User: A tyrosine sits among the charged side chains of a helix in my target, a bacterial DUF433 domain-containing protein. How does my nanobody meet it?

Target: MTTTIDIGTLIVKTPDTCGGRPRIANRRLSVQQIAVLYTREKLSPEEIKEEYDGLTLAEVHAALAYYYANTEQIETYLAQEKAEYDRAVAEYRKNQQL

Starting nanobody: EVQLVESGGGLVKPGGSLRLSCAASGFSSSYLTLAWFRQAPGKEREFVSAINRYGATRYADSVKGRFTISRDNAKNSLYLQMNSLRAEDTAVYYCAARFGSDGDTSESVYEVWGQGTLVTVSS

In silico complex, binder last:
Amino acid sequence: MTTTIDIGTLIVKTPDTCGGRPRIANRRLSVQQIAVLYTREKLSPEEIKEEYDGLTLAEVHAALAYYYANTEQIETYLAQEKAEYDRAVAEYRKNQQL
Amino acid sequence: EVQLVESGGGLVKPGGSLRLSCAASGFSSSYLTLAWFRQAPGKEREFVSAINRYGATRYADSVKGRFTISRDNAKNSLYLQMNSLRAEDTAVYYCAARFGSDGDTSESVYEVWGQGTLVTVSS
């Protein structure tokens, strides 16, 4: 009997990994990271796969599908991180202007 | 105050080892890409190594196999283990941080920098 992979099992949420955020099963790679690589850094799915040993195209595409199904949630996480970084950069630059 | 502060530099003989540390304060580094750059006297600052928020690493060809980058998010810190040191590794080593997780190693994408720590490899 040939086992068919349930693509829904490729993305999981667990409390102790990635802050409970959606991620690739069996690794510490979040959906939002893959979404950033694809949408902001403009890496192709093949290029994304090459960034991580053992990552499959199925996993990359499952993460992207999850992202597009849950875009508002994922974008909220990203906006919060970017805002924190931008504040830090602004404070750093202010300190350098003496 | 937002800053990166390097430590662990010093004088070491060829073939020796040093471990550099970089402590981030005033912000969380856990979602950032962290990197080491170095600047030898009379040269432009050059990329040494980077580690993104998920642990993927990159190394300049000149240090592959000898240097190991690591991070400890709980301590908000970055490390560089330098083994088999050579005279050409003599430089001021800088810690730097950027937003983004692609493989871009250009100095220009890094926006927060430390003051540097001097490593001298000499007989």

Expert: That is target Tyr85, touched by binder Leu32, Phe99 and Glu111. Numbering is sequential along each chain, not by an antibody scheme. All structures and outcomes here are computed, not measured.

User: What is the expected outcome of the first round, F99W with S101Y in CDR3?

Expert: Binding is predicted to improve, so this becomes the working design. Trp99 keeps target Glu81, Lys82 and Tyr85, adds Leu78 and hydrogen-bonds to Glu81. Tyr101 lies against target Leu37, Glu41 and Leu43, where serine only grazed the surface. Larger rings probably bury more area, though neither earns separate credit.

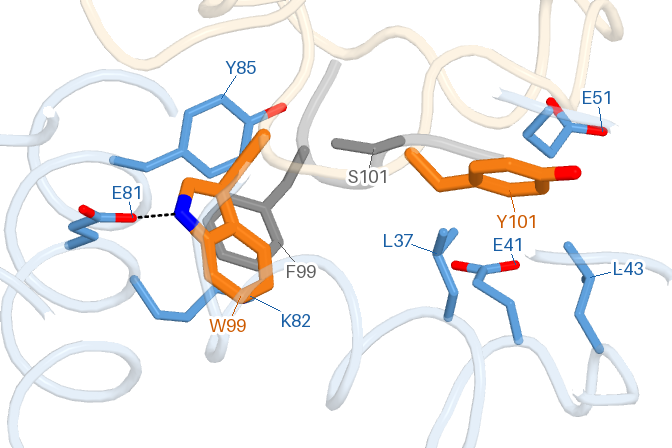
F99W and S101Y near target Leu37, Glu41, Glu81 and Tyr85, with old side chains gray, new ones orange and target residues blue. Only one of the repeated predictions is pictured each time, with dashes for its possible hydrogen bonds; the text goes by what most predictions agree on, which may be fewer bonds.

User: True or false: F27Y in CDR1 leaves binding about equal?

Expert: False; predicted binding is far worse. Either ring rests on target Ala88, so the contacts don't explain the loss.

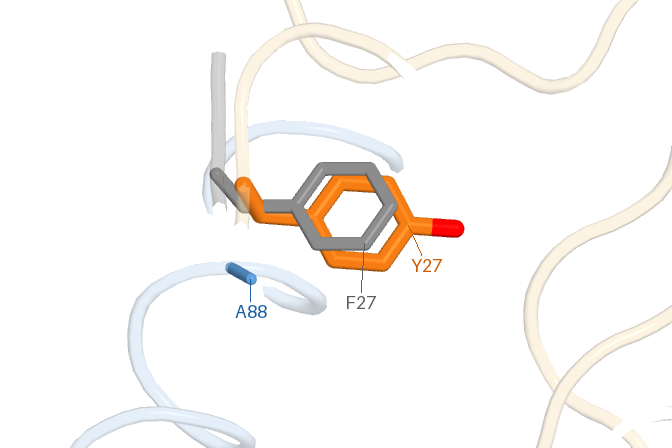
F27Y beside target Ala88.

User: Does Y101Q with E111W in CDR3 compromise recognition?

Expert: Yes, severely in the prediction, with no reliable pose to inspect. The pair removes the ring against target Leu37 and the carboxylate bonding to target Tyr85 and Arg93; either loss could matter.

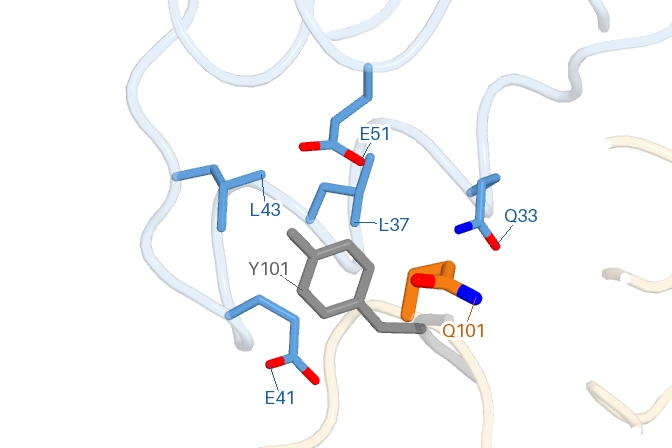
Y101Q laid onto the earlier pose, near target Leu37, Glu41 and Leu43.

User: Is Y31D in CDR1 with Y54W in CDR2 expected to enhance or reduce affinity?

Expert: Expected to do neither, so the working design stays. Asp31 loses target Tyr85 and sits near the like charges of Glu81 and Glu84. Trp54 trades target Arg28, Leu29 and Ser30 for Val36 and a hydrogen bond to Gln33. Gains and losses may cancel.

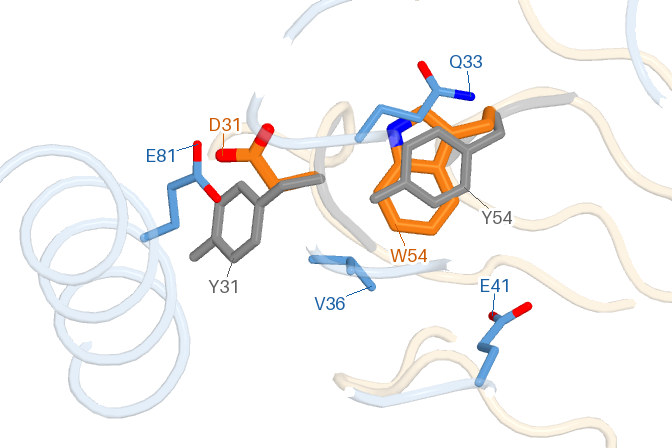
Y54W and Y31D near target Gln33, Val36 and Glu81, with the old binder laid onto the new pose.

User: How should R58Y in CDR2 with E111F fare?

Expert: Binding is expected to be impaired. Binder Arg58 and Glu111 formed salt bridges with target Glu51 and Arg93. Tyr58 finds no lasting partner, while Phe111 keeps only target Val89, losing the Tyr85 hydrogen bond too. The rings seem poor replacements for those polar links.

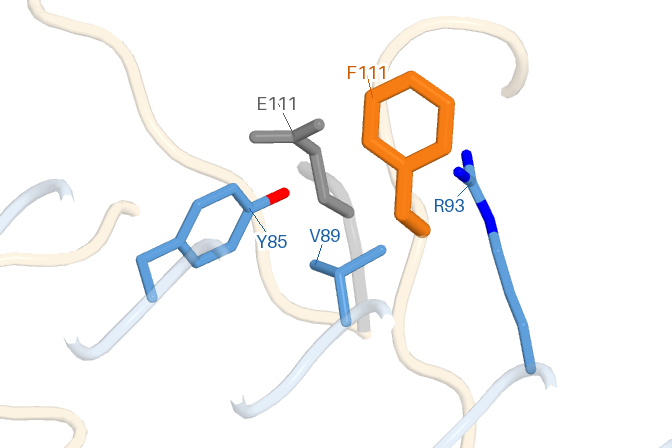
E111F near target Tyr85, Val89 and Arg93.

User: Y31K with R58K binds about as well as the working design: true or false?

Expert: True, as modelled, and the pair is not kept. Lys31 touches target Glu81 but not Tyr85, and Lys58 loses the bridge to target Glu51, suggesting that bridge is dispensable.

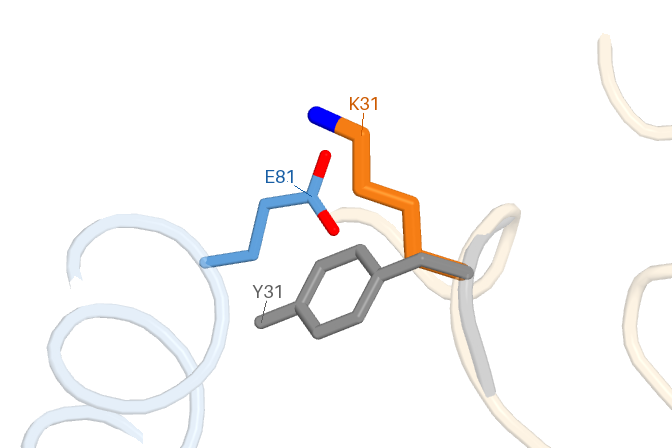
Y31K beside target Glu81, with the old binder laid onto the new pose.

User: Does recognition suffer with Y54D plus V112Q in CDR3?

Expert: Yes, predicted recognition falls sharply, and no trustworthy pose emerges. Binder Tyr54 had covered target Arg28, Leu29 and Gln33, and binder Val112 had met target Val89 and Tyr92. Polar replacements may undo that packing.

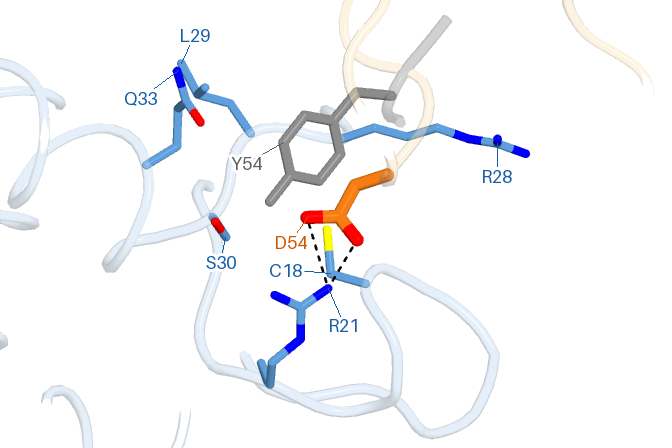
Y54D near target Arg28, Leu29, Ser30 and Gln33.

User: Should S30D in CDR1 with Y54P raise or lower affinity?

Expert: It is expected to raise it greatly, giving a new working design. Asp30 brushes target Gln33 and Glu81, where serine had no stable contact, and Pro54 leaves the old tyrosine's patch for target Tyr52. The pose shifts: binder Phe27 gains target Tyr85, and binder Ser29 hydrogen-bonds to target Glu81, which binder Tyr31 leaves. The benefit may come from this reseating, and cannot be assigned to one mutation.

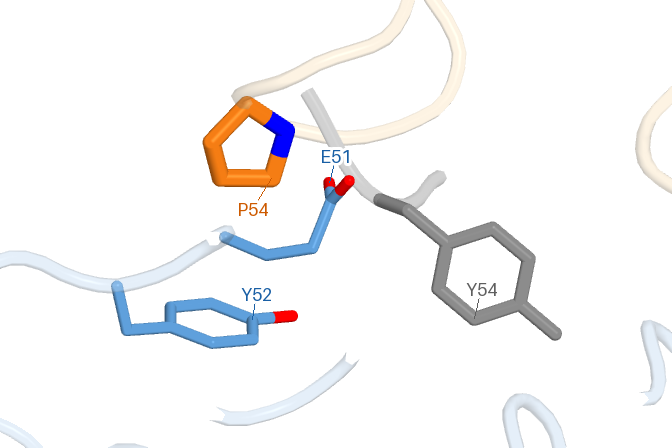
Y54P near target Glu51 and Tyr52, with the old binder laid onto the new pose.

User: What is the outlook for R53K in CDR2 with W99I?

Expert: Predicted binding is much weaker. Binder Arg53 lay on target Leu37 and bridged to Glu51; lysine holds neither. Ile99 keeps target Tyr85 but loses Glu81 and Lys82, and the pose moves. Both replacements may lack the necessary reach.

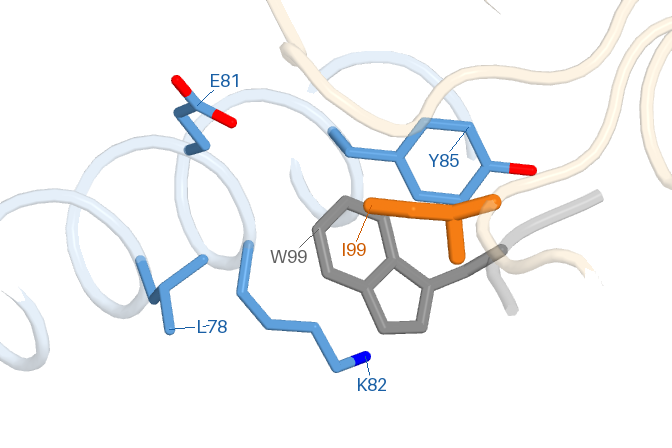
W99I near target Glu81, Lys82 and Tyr85.

User: Is it true that Y31F leaves binding about the same?

Expert: No, modelled binding is far worse. In the working design's shifted pose, binder Tyr31 touches target Val36 and hydrogen-bonds to Glu41. Phenylalanine cannot make that bond, though it spreads onto target Gln32, Gln33, Leu78 and Glu81. Binder Arg53 also loses its salt bridge. The hydroxyl, expendable earlier, now appears to help seat the binder.

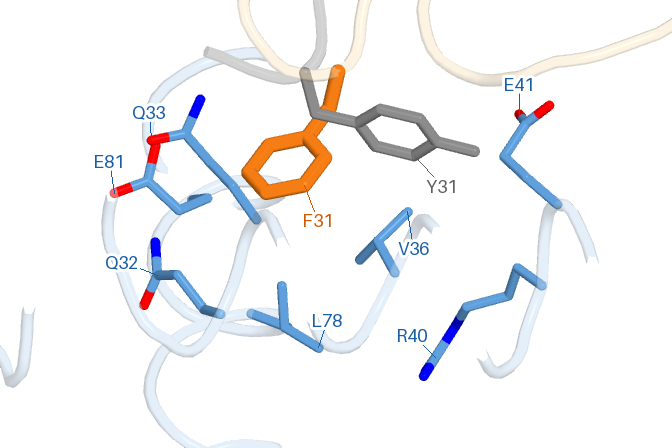
Y31F among target Gln33, Val36, Glu41 and Glu81.

User: Does Y101S compromise recognition?

Expert: Yes, the predicted loss is large. Binder Tyr101 hydrogen-bonded to target Gln33 and covered Leu37 and Glu41. Serine offers only a hydrogen bond to Glu41, which binder Tyr31 stops bonding to. The ring's bulk seems important.

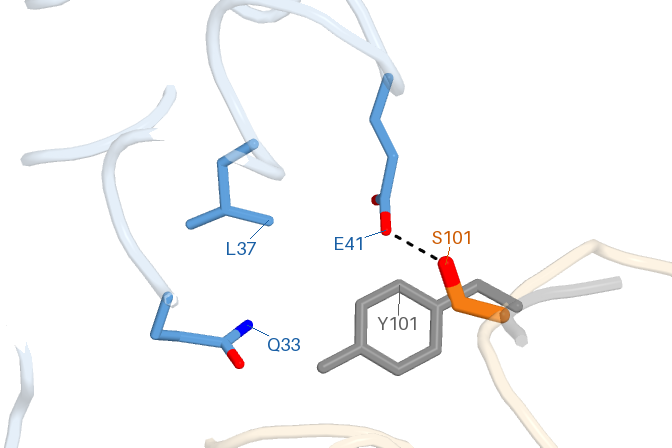
Y101S near target Gln33, Leu37 and Glu41.

User: Is R53I with E111Q enhancing or reducing?

Expert: Expected to be strongly reducing. Gln111 preserves the contacts with target Tyr85 and Val89, whereas Ile53 gives up target Leu37 and the Glu51 bridge, merely skimming Gln33. That points to losing arginine, without isolating it.

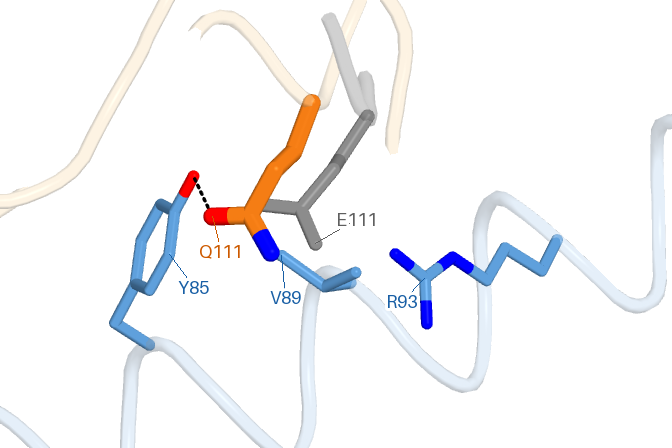
E111Q near target Tyr85, Val89 and Arg93.

User: How does S29N in CDR1 compare with the working design?

Expert: Binding is predicted to be impaired. Serine hydrogen-bonded to target Glu81; asparagine makes no persistent contact, perhaps because its longer side chain fits that spacing poorly.

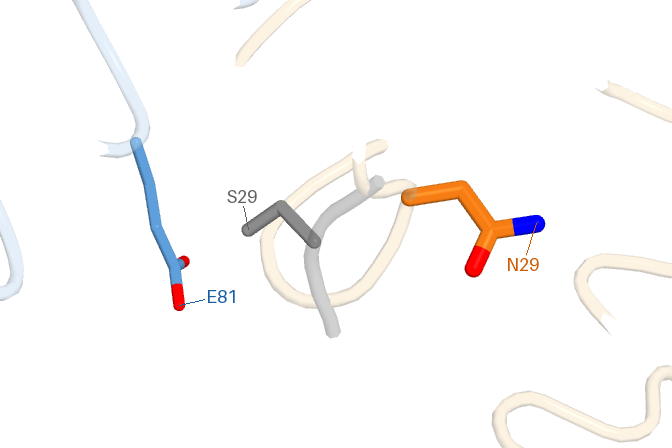
S29N beside target Glu81.

User: True or false: G55K in CDR2 makes little difference?

Expert: False; predicted binding is better, and it joins the working design. Glycine hardly reached target Glu51. Lys55 leans on it, hydrogen-bonds to it through the binder backbone, bonds to the backbone of target Glu50 and forms a salt bridge with target Asp53. A long, positive side chain plausibly suits this acidic stretch.

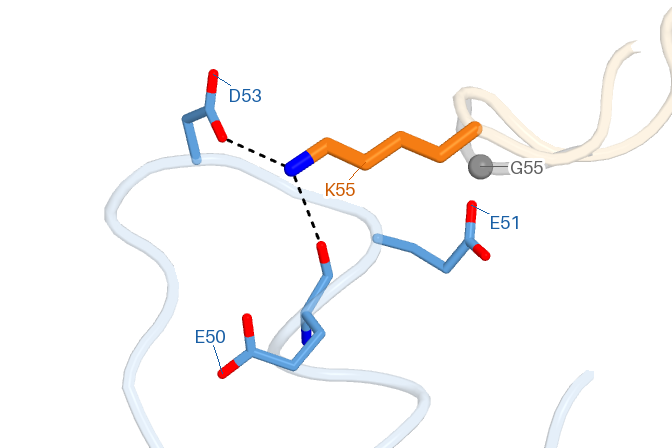
G55K near target Glu50, Glu51 and Asp53.

User: Does W99E harm recognition?

Expert: Yes, modelled recognition declines. Glu99 keeps target Lys82 and Tyr85 and even forms a salt bridge with the lysine, but loses target Glu81 and approaches negatively charged Asp86. Repulsion and reduced packing probably outweigh the bridge.

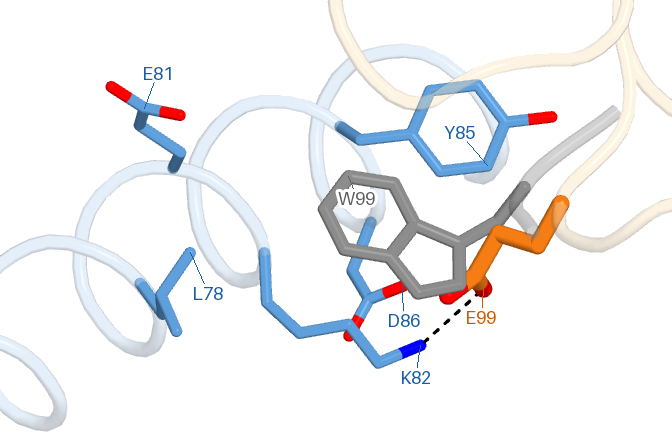
W99E near target Glu81, Lys82, Tyr85 and Asp86.

User: Would F27L with R53Q strengthen or weaken affinity?

Expert: It is expected to weaken it greatly. Leu27 holds target Tyr85 but loses Ala88. Gln53 exchanges target Leu37, Leu43 and the Glu51 bridge for Gln33. Either could be responsible, and a restored bridge from binder Glu111 to target Arg93 does not compensate.

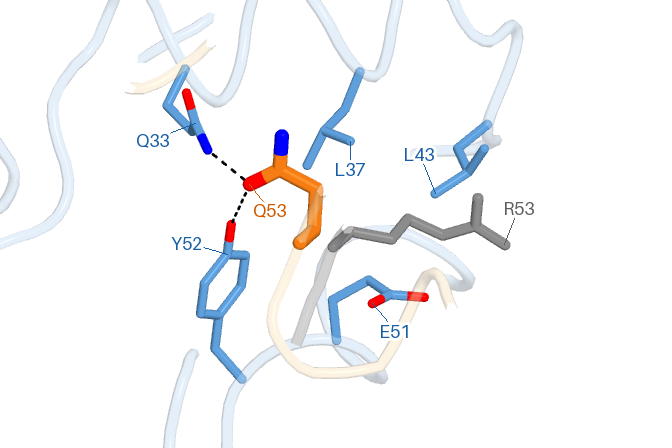
R53Q near target Gln33, Leu37, Leu43 and Glu51.

User: Which design is best overall?

Expert: The one carrying S30D, Y54P, G55K, F99W and S101Y. It is predicted to bind far better than the start, with a confidently modelled interface.

Final nanobody: EVQLVESGGGLVKPGGSLRLSCAASGFSSDYLTLAWFRQAPGKEREFVSAINRPKATRYADSVKGRFTISRDNAKNSLYLQMNSLRAEDTAVYYCAARWGYDGDTSESVYEVWGQGTLVTVSS

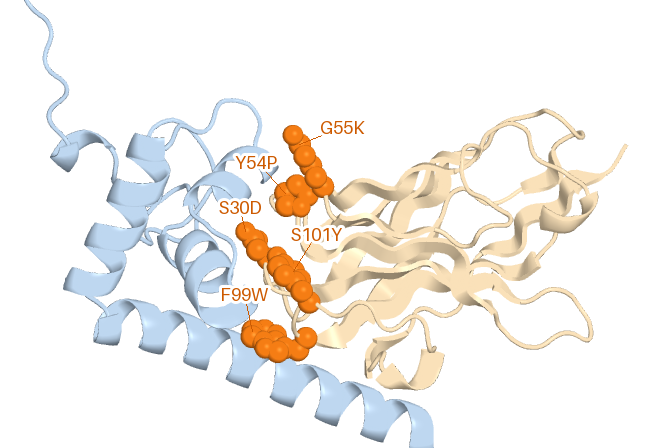
The final complex, with the target pale blue, the binder pale orange and side chains differing from the start as orange spheres.

User: What does this target want from a binder?

Expert: The predictions favor broad packing along the target's Tyr85 helix. Binder Phe27, Leu32, Trp99 and Glu111 gather around that tyrosine, while binder Val112 and Trp113 cover target Tyr92. A small hydroxyl side chain, binder Ser29, suits the spot near target Glu81.

Around target Val36, Leu37 and Glu41, they favor tyrosines at binder positions 31 and 101, supplying both rings and hydrogen bonds. Long, positive Arg53 and Lys55 on the binder meet target Glu51 and Asp53. Binder Asp30 and Pro54 are favored as a pair, ending up against target Arg28 and Tyr52 respectively.

They argue against shrinking the rings at binder positions 99 and 101, placing an acid at 99, adding a hydroxyl at 27 or removing it at 31. Replacing binder Arg53 also looks costly, though that evidence comes only from paired mutations.